Nanobody variants against an MJ1316 domain protein

The target is an MJ1316 RNA cyclic group end recognition domain-containing protein from Cystobacterineae, possibly a single domain of it: MSHERFTTSREVYHRIRWDERFNSREFSIGYDAHGETLEEMPFNAFVPDGEIPWHRVWYFKQRHHIVWDRRERLDLLDSSQPPPA

The starting binder is a nanobody (VHH): QWQLVESGGGLVQAGGSLRLSCTASGFTVSSNAMGWYRQTAGNEREWVAFIRASGSTAYADSVKGRFTISRDNAKNTVYLQMNSLKPEDTAVYYCATFIRTGGRSTEYWGQGTPVTVSS

The two are predicted to dock like this:
């Protein structure tokens, strides 16, 4: 039986960025910054391999729903229904 | 407890300028990432500008070079300076912050301030 590997934040980012089925404007990225809580930014404000390293990315959100979460090991990106028109 | 109030919207001619304000209560703007969004009727809100707690900024392509996000920590206020306004900038503008604590994600939005850019 195959064992599915949990998707990395880098893989999720590039899926949302380059797969035409996704509208990147619907997404937000939650990350560990300087502070006691996570910050969240629009997907298109994130700079890959920039000031926020991939291991500090904790979740991706589509509209109002978390679709990938490092702590909960949640990955709904491929099982999500298409976004409404 | 956390509240955001936008102000400064209005009617302006194309090519003109406006400065929007977003005053926060219940938290400090210097400790939280803040964003400006806008919405036209029948459409989803779209991201416009973002400022991190660190002070780093980012802009949507449609507004780069025309809009500037900034903050005044003493007034607990975030600003959006909008220059060279175009009719397509007409929208209701919202400020927002998003926080996740202990597995919960909470969105805080202002009530919005309308901006109309006439040709």
């Amino acid at each position: 039986m195959s064992h599915e590997r949990f998707t990395t934040s880098r893989e999720v980012y590039h899926r949302i960025r380059w797969d035409e089925r996704f509208n990147s404007r619907e997404f937000s990225i939650g990350y560990d910054a300087h502070g006691e809580t996570l910050e969240e930014m629009p997907f298109n404000a994130f700079v890959p391999d920039g000031e926020i390293p991939w291991h500090r990315v904790w979740y991706f959100k589509q509209r109002h729903h978390i679709v990938w979460d490092r702590r909960e090991r949640l990955d709904l990106l491929d099982s999500s229904q298409p976004p409404p028109a | 407890q956390w509240q955001l109030v936008e102000s400064g919207g209005g009617l302006v001619q194309a090519g003109g300028s406006l400065r929007l304000s977003c005053t926060a209560s219940g938290f400090t703007v210097s400790s939280n990432a803040m964003g400006w969004y806008r919405q036209t009727a029948g459409n989803e809100r779209e991201w416009v500008a973002f400022i991190r707690a660190s002070g780093s900024t980012a802009y949507a392509d449609s507004v780069k070079g025309r809009f500037t996000i900034s903050r005044d920590n003493a007034k607990n206020t975030v600003y959006l300076q909008m220059n060279s306004l175009k009719p397509e900038d007409t929208a209701v503008y919202y400020c927002a912050t998003f926080i996740r604590t202990g597995g919960r994600s909470t969105e805080y939005w202002g009530q919005g301030t309308p901006v109309t850019v006439s040709s």

Numbering runs sequentially along each chain and follows no antibody scheme. All structures and effects on binding here are computed predictions, with none measured at the bench.

The site centres on a target strand, E39 to P42, whose glutamates offer both charged tips and aliphatic stems. In the starting model, the binder's CDR2 lies against this strand and reaches target Y31, A45, E51 and I52. CDR3 meets target L38, E40, Y59, K61 and their neighbours, while framework W47 rests on target P42, N44 and A45. Each candidate is an edit, or pair of edits, to the working design, meaning the best binder so far.

1. R100→I likely favors complex formation. The CDR3 arginine lies against target L38, Y59 and I66 and pairs with D69; isoleucine gives up the salt bridge and settles on L38, E39 and E40. Binder F50 also loses contact with target E40. Nonpolar packing along the strand appears to be worth more here than the charge pair. I100 is carried forward.

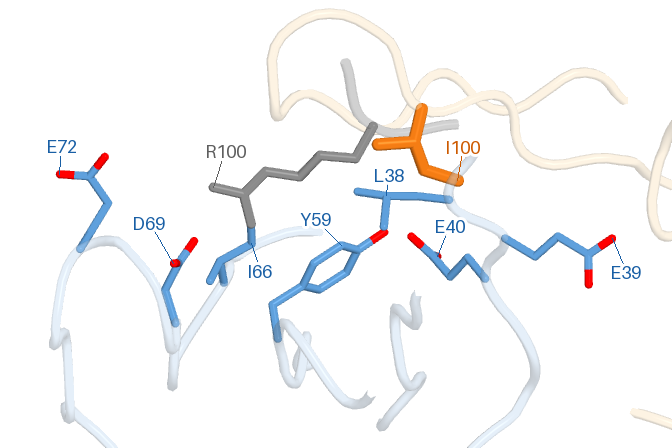
R100→I, with the old side chain in gray, the new one in orange, and target residues including L38, E39, E40 and D69 in blue. Only one of the repeated predictions is pictured each time, with dashes for its possible hydrogen bonds; the text goes by what most predictions agree on, which may be fewer bonds.

2. With A58→T, the predicted hold of the binder on the target tightens. Alanine at this CDR2 position rests on target A45, whereas threonine only grazes A45 and V47. Such light contacts do not explain the gain. T58 joins the working design.

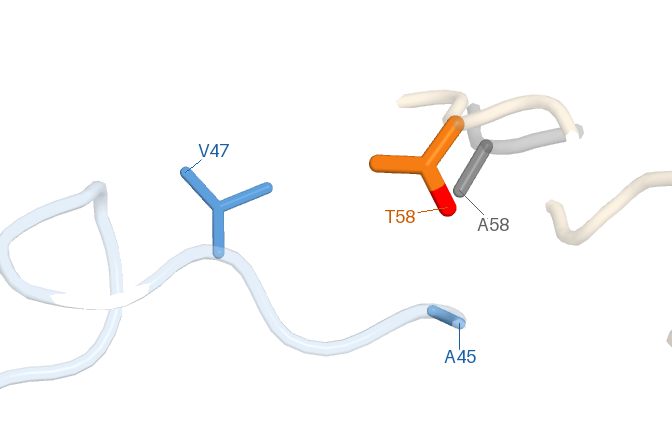
A58→T beside target A45 and V47.

3. The binder bearing F50→H is predicted to engage the target far less tightly than the working design does. Either ring at this CDR2 position meets target M41, P42 and A45, though binder A33 now loses touch with target E39. The patch is nonpolar, so it probably repays little of the cost of stripping water from histidine. F50 stays.

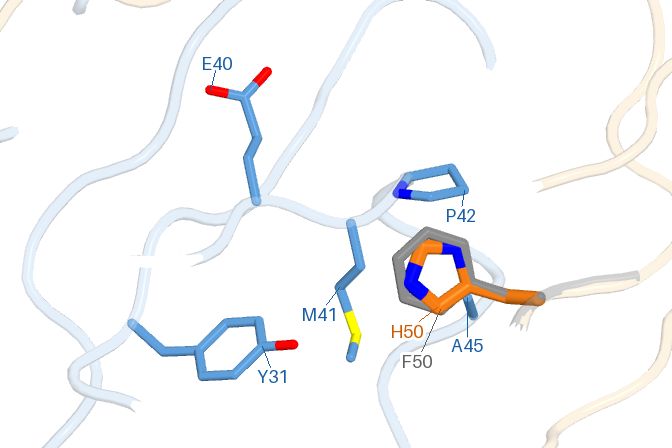
F50→H with target M41, P42 and A45.

4. Carrying I100→R, the candidate is probably a much weaker binder than the working design. The restored arginine again pairs with target D69 and touches L38 and Y59, but it abandons isoleucine's contacts with E39 and E40. This agrees with candidate 1 and suggests that the salt bridge does not cover the cost of ordering and desolvating a long, charged side chain. I100 stays.

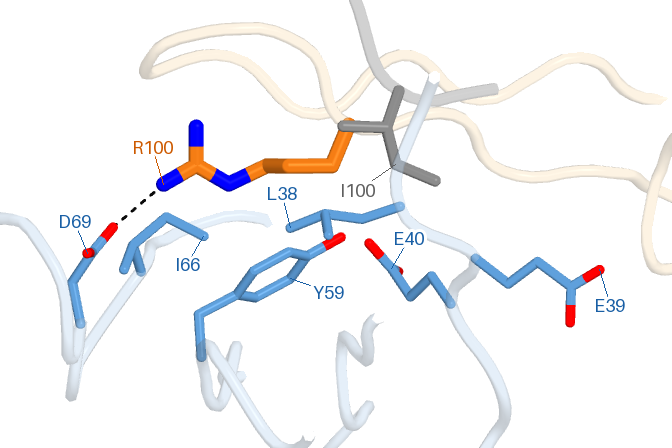
I100→R among target L38, E39, E40, Y59 and D69.

5. F50→H + S56→G likely disfavors complex formation. Histidine keeps the contacts with target M41, P42 and A45, while glycine removes the hydrogen bond from CDR2 S56 to target E51. Binder R52 loses its bonds to target Y31 and E39, and binder A33 also leaves E39. The setback is milder than with F50→H alone, which these losses do not explain. Neither edit is kept.

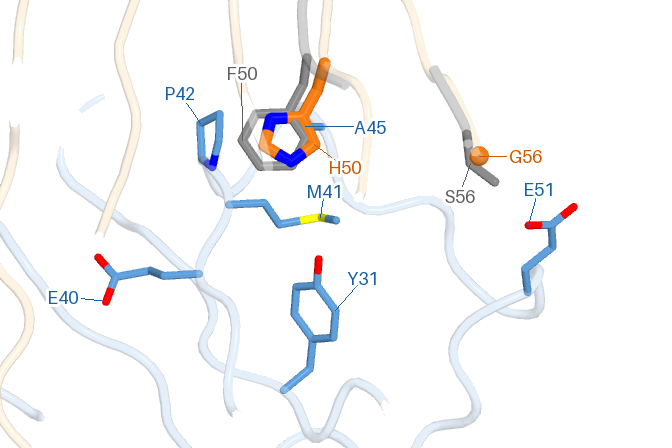
F50→H + S56→G with target Y31, M41, P42, A45 and E51.

6. With F50→M, the modelled hold on the target loosens sharply. Phenylalanine spans target M41, P42 and A45, but methionine reaches only M41. Hydrophobicity alone therefore seems insufficient: a flat, rigid ring can cover a proline in a way that a thin, flexible chain does not. The edit is dropped.

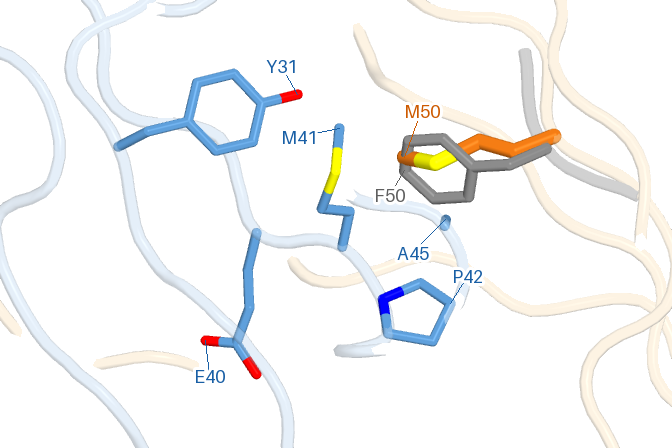
F50→M next to target M41, P42 and A45.

7. The binder bearing F98→L is expected to engage the target much less tightly than the working design does. Both CDR3 side chains lie against target E40. Elsewhere, binder E107 loses its salt bridge to target K61, and binder T58 gains a hydrogen bond to the backbone of target A45. The aromatic ring may brace CDR3 in a way that the smaller leucine cannot. F98 stays.

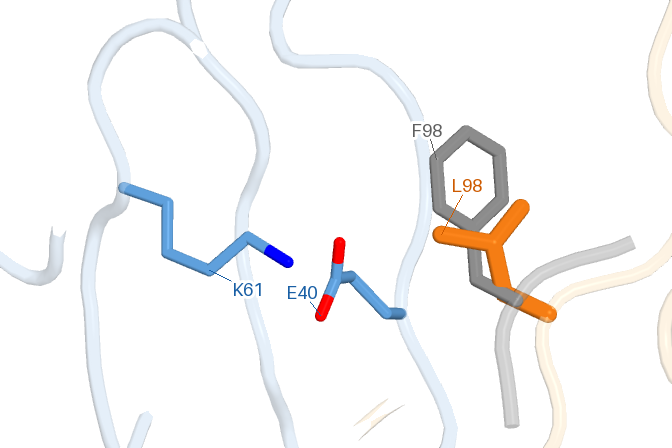
F98→L with target E40 and K61.

8. Carrying G103→L + S105→A, the candidate is probably a far weaker binder than the working design. Before these CDR3 edits, G103 brushes target I66 and S105 hydrogen-bonds to target E40 and K61. Afterwards the binder has no reliable placement, so new contacts cannot be read. The missing hydroxyl, the loss of glycine's backbone freedom, or both could be responsible. Both edits are discarded.

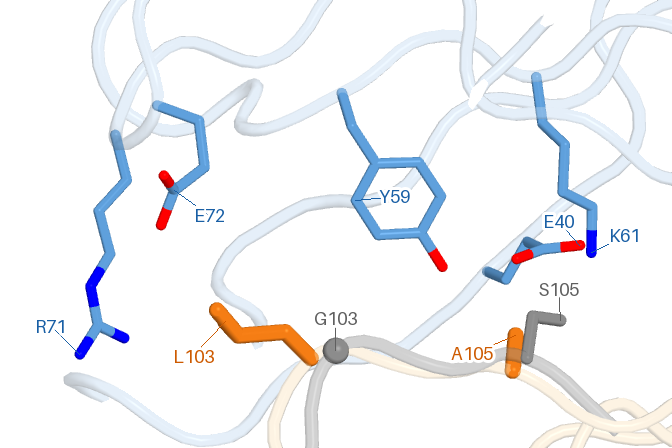
G103→L + S105→A near target E40, Y59 and K61.

9. F50→W + A53→P likely favors complex formation. Tryptophan covers target M41 and P42 without phenylalanine's contact with A45. Proline, also in CDR2, has no backbone NH and trades alanine's backbone hydrogen bond to target E39 for packing against that residue. Binder E44 gains a salt bridge to target R63, while binder A33 leaves target E39. A broader ring and a stiffer loop could each help, but this candidate cannot separate them. Both are carried forward.

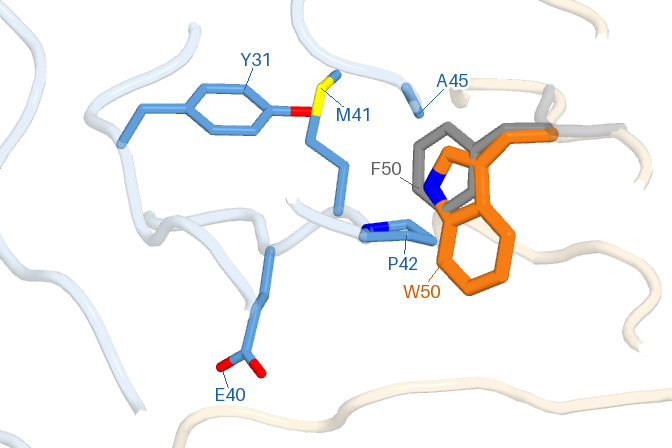
The F50→W edit with target E40, M41, P42 and A45.

10. With W50→F, the predicted hold on the target loosens. Phenylalanine keeps target M41 and P42 and regains A45, but binder R52 loses contact with M41. Because P53 remains, this reversal shows that tryptophan itself contributes, perhaps through its larger face. The value of the proline is still open. W50 stays.

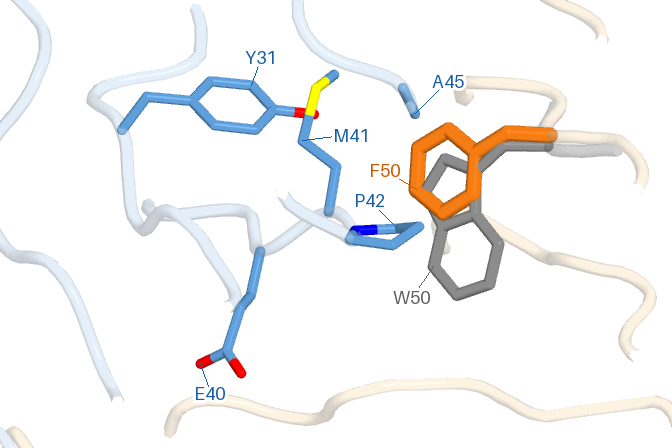
W50→F against target M41, P42 and A45.

11. The binder bearing T58→E + S105→T is predicted to engage the target far less tightly than the working design does. T58 had skimmed target A45 and V47, and S105 had bonded to target E40 and K61; the edited complex is too uncertain to assign contacts. A charge beside nonpolar residues and an extra methyl at a close polar contact are both plausible liabilities. Neither edit is kept.

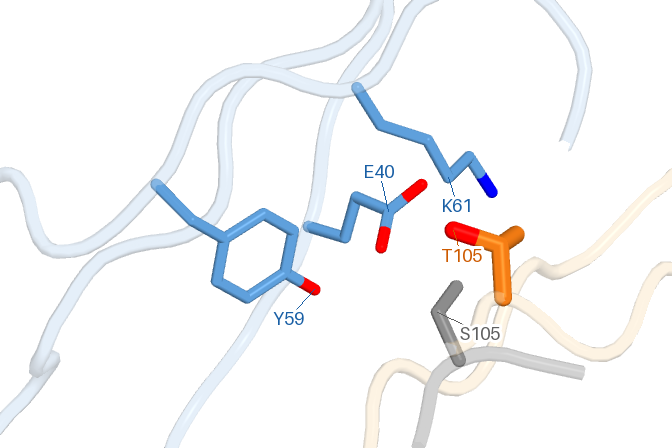
S105→T near target E40, Y59 and K61, with the variant laid onto the earlier design's pose.

12. Carrying R52→V + S56→H, the candidate is probably a much weaker binder than the working design. R52 in CDR2 forms salt bridges with target E39 and E51, hydrogen-bonds to Y31, and lies along Y31, M41 and I52. Valine only just reaches Y31 and E39, and histidine reduces serine's hydrogen bond with target E51 to a glancing touch. Losing the arginine network is a likely cause, although the edits are not separated. Both are dropped.

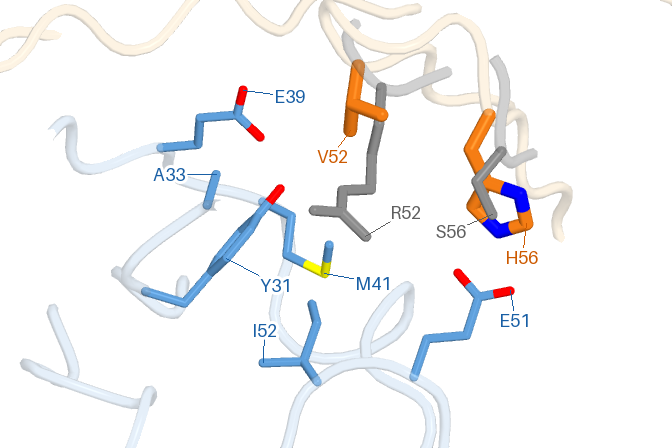
R52→V + S56→H among target Y31, E39, M41, E51 and I52.

13. S105→M likely disfavors complex formation strongly. Serine's hydroxyl links target E40 and K61, and with methionine the model finds no dependable binding arrangement. A longer side chain with no hydroxyl presumably cannot replace those bonds and may not fit the space. S105 stays.

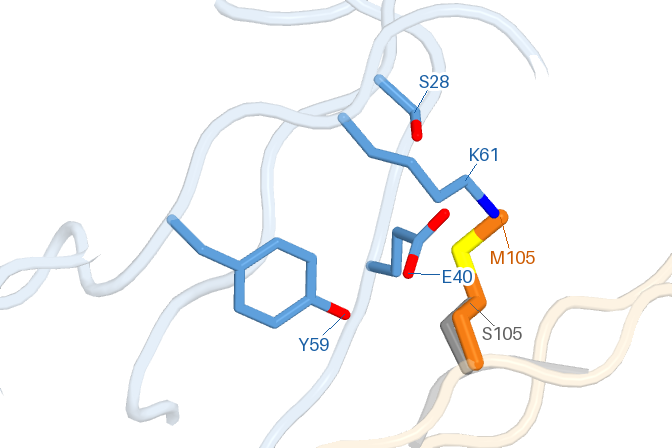
S105→M by target E40, Y59 and K61, with the variant superposed on the earlier design's pose.

14. With R52→K, the computed hold on the target loosens greatly. Lysine keeps the salt bridge to target E51 but loses Y31, E39, M41 and I52. Binder S56 no longer bonds to target E51, and binder E107 now lies against target K61, close to the like-charged E40. Positive charge seems insufficient; arginine's flat guanidinium can serve several partners in a geometry that an amine cannot match. R52 stays.

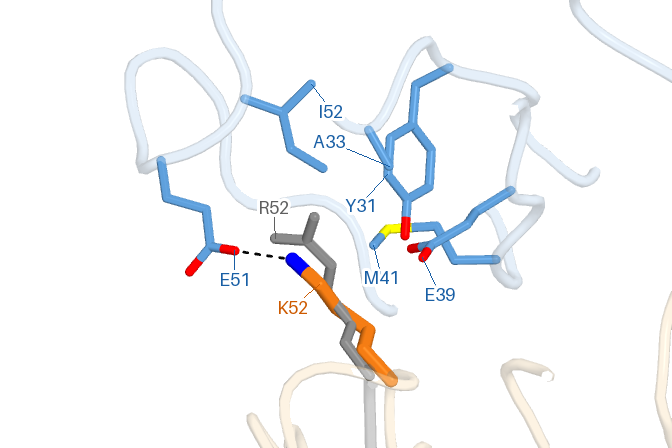
R52→K with target Y31, E39, M41, E51 and I52.

15. The binder bearing W50→F + R52→K is expected to engage the target far less tightly than the working design does. W50 had covered target M41 and P42, next to the R52 network around target Y31, E39 and E51. The variant cannot be placed with confidence. Each edit is unfavorable alone, and there is no sign that one compensates for the other. Neither is kept.

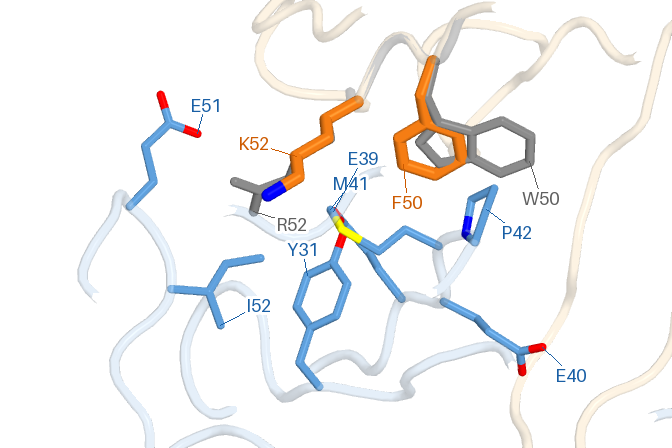
W50→F + R52→K near target Y31, E39, M41, P42 and E51, with the variant overlaid on the earlier design's pose.

16. Carrying T58→W, the candidate is probably a weaker binder than the working design. Where threonine skims target A45 and V47, tryptophan presses on M41, A45 and E51. Binder R52, however, loses its packing with target M41 and I52. The large ring appears to gain its contacts at the expense of a more valuable neighbour. T58 stays.

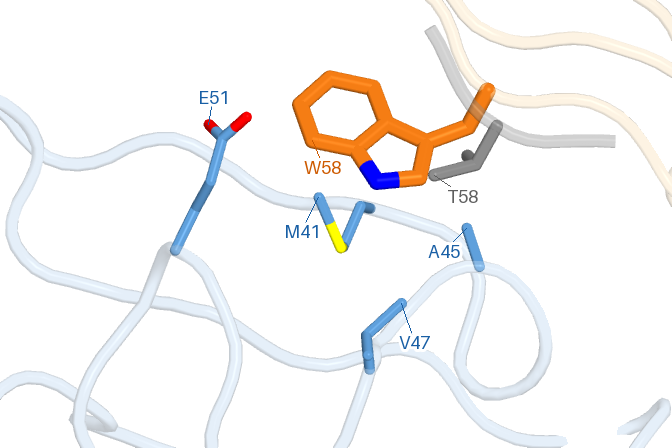
T58→W beside target M41, A45, V47 and E51.

17. S105→T likely disfavors complex formation by a wide margin. Threonine retains a hydroxyl like the one serine offers to target E40 and K61, yet no trustworthy bound structure emerges. Its branching methyl may crowd the site or misdirect the hydroxyl. This edit alone could account for candidate 11, which leaves the effect of T58→E unknown. S105 stays.

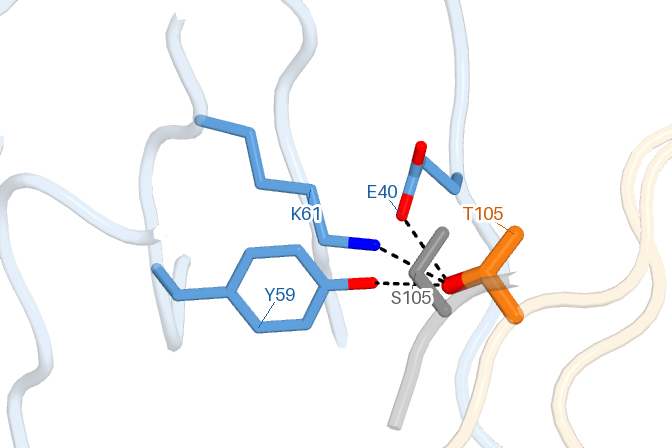
S105→T with target E40, Y59 and K61.

18. With F98→Y, the predicted hold on the target is essentially unchanged. Tyrosine keeps the ring's contacts with target E40 and M41 and adds S28. Binder W50 picks up target A45, while binder E44 loses its salt bridge to target R63. Taken with candidate 7, this suggests that the ring matters and the hydroxyl is merely tolerated. The working design keeps F98.

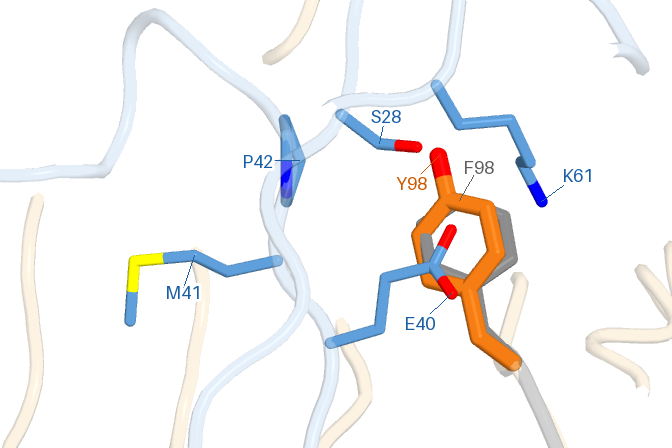
F98→Y next to target S28, E40 and M41.

19. The binder bearing I100→W is predicted to engage the target more tightly than the working design does. Isoleucine sits on target L38, E39 and E40; tryptophan covers L38, Y59 and I66 and adds a backbone hydrogen bond with T37. Binder S105 now nestles against target Y59 and K61, and binder E107 against K61, although binder E44 loses its salt bridge to target R63. The indole seems to fill the nonpolar patch that arginine once touched, without bringing a charge into it. W100 is carried forward.

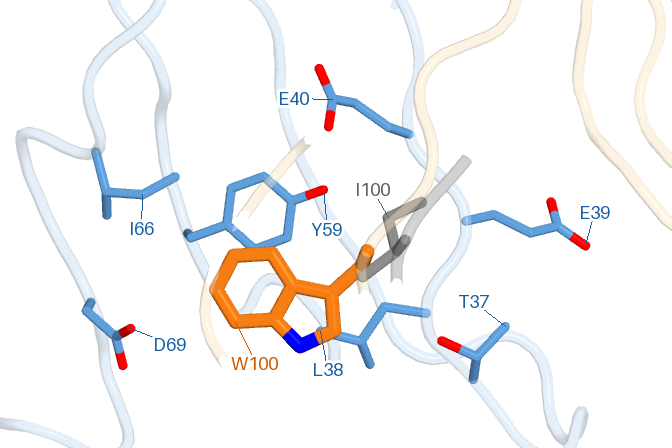
I100→W among target T37, L38, Y59 and I66.

Candidate 19 is the best design overall and is predicted to bind far better than the start, from which it differs by F50→W + A53→P + A58→T + R100→W. Its sequence is: QWQLVESGGGLVQAGGSLRLSCTASGFTVSSNAMGWYRQTAGNEREWVAWIRPSGSTTYADSVKGRFTISRDNAKNTVYLQMNSLKPEDTAVYYCATFIWTGGRSTEYWGQGTPVTVSS

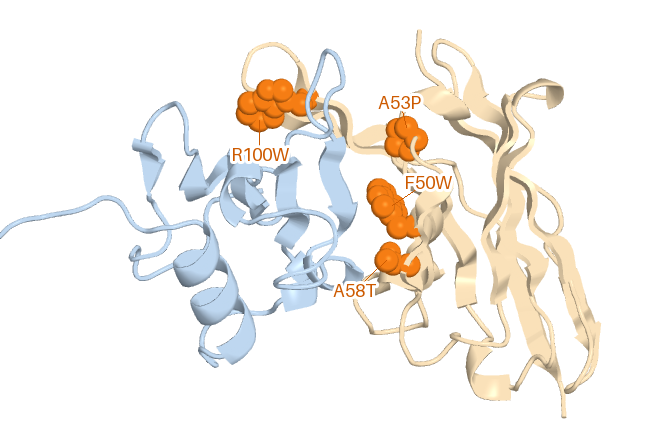
The final complex, with the target in pale blue, the binder in pale orange, and side chains that differ from the start as orange spheres.

Against this target, the predictions favor large aromatic side chains arranged around precise polar contacts. Binder position 50 does best with tryptophan, which in the final model covers target M41 and P42 and hydrogen-bonds to the E40 backbone. Position 100 prefers tryptophan to isoleucine, and isoleucine to arginine, with the indole on target L38, Y59 and I66. Position 98 accepts phenylalanine or tyrosine against target E40.

The favored polar anchors are arginine at binder position 52, joining target Y31, E39 and E51, and serine at 105, bridging target E40 and K61. Threonine is preferred at 58, for reasons the contacts leave unclear. Binder W47 on target P42, P53 on target E39, S56 on target E51 and E107 on target K61 also take part, though their separate contributions are not established.

The predictions disfavor histidine or methionine at binder position 50, leucine at 98, arginine at 100, and bulk at 58 that disturbs R52. They also weigh heavily against seemingly conservative swaps at the anchors: lysine does not stand in for R52, nor threonine for S105.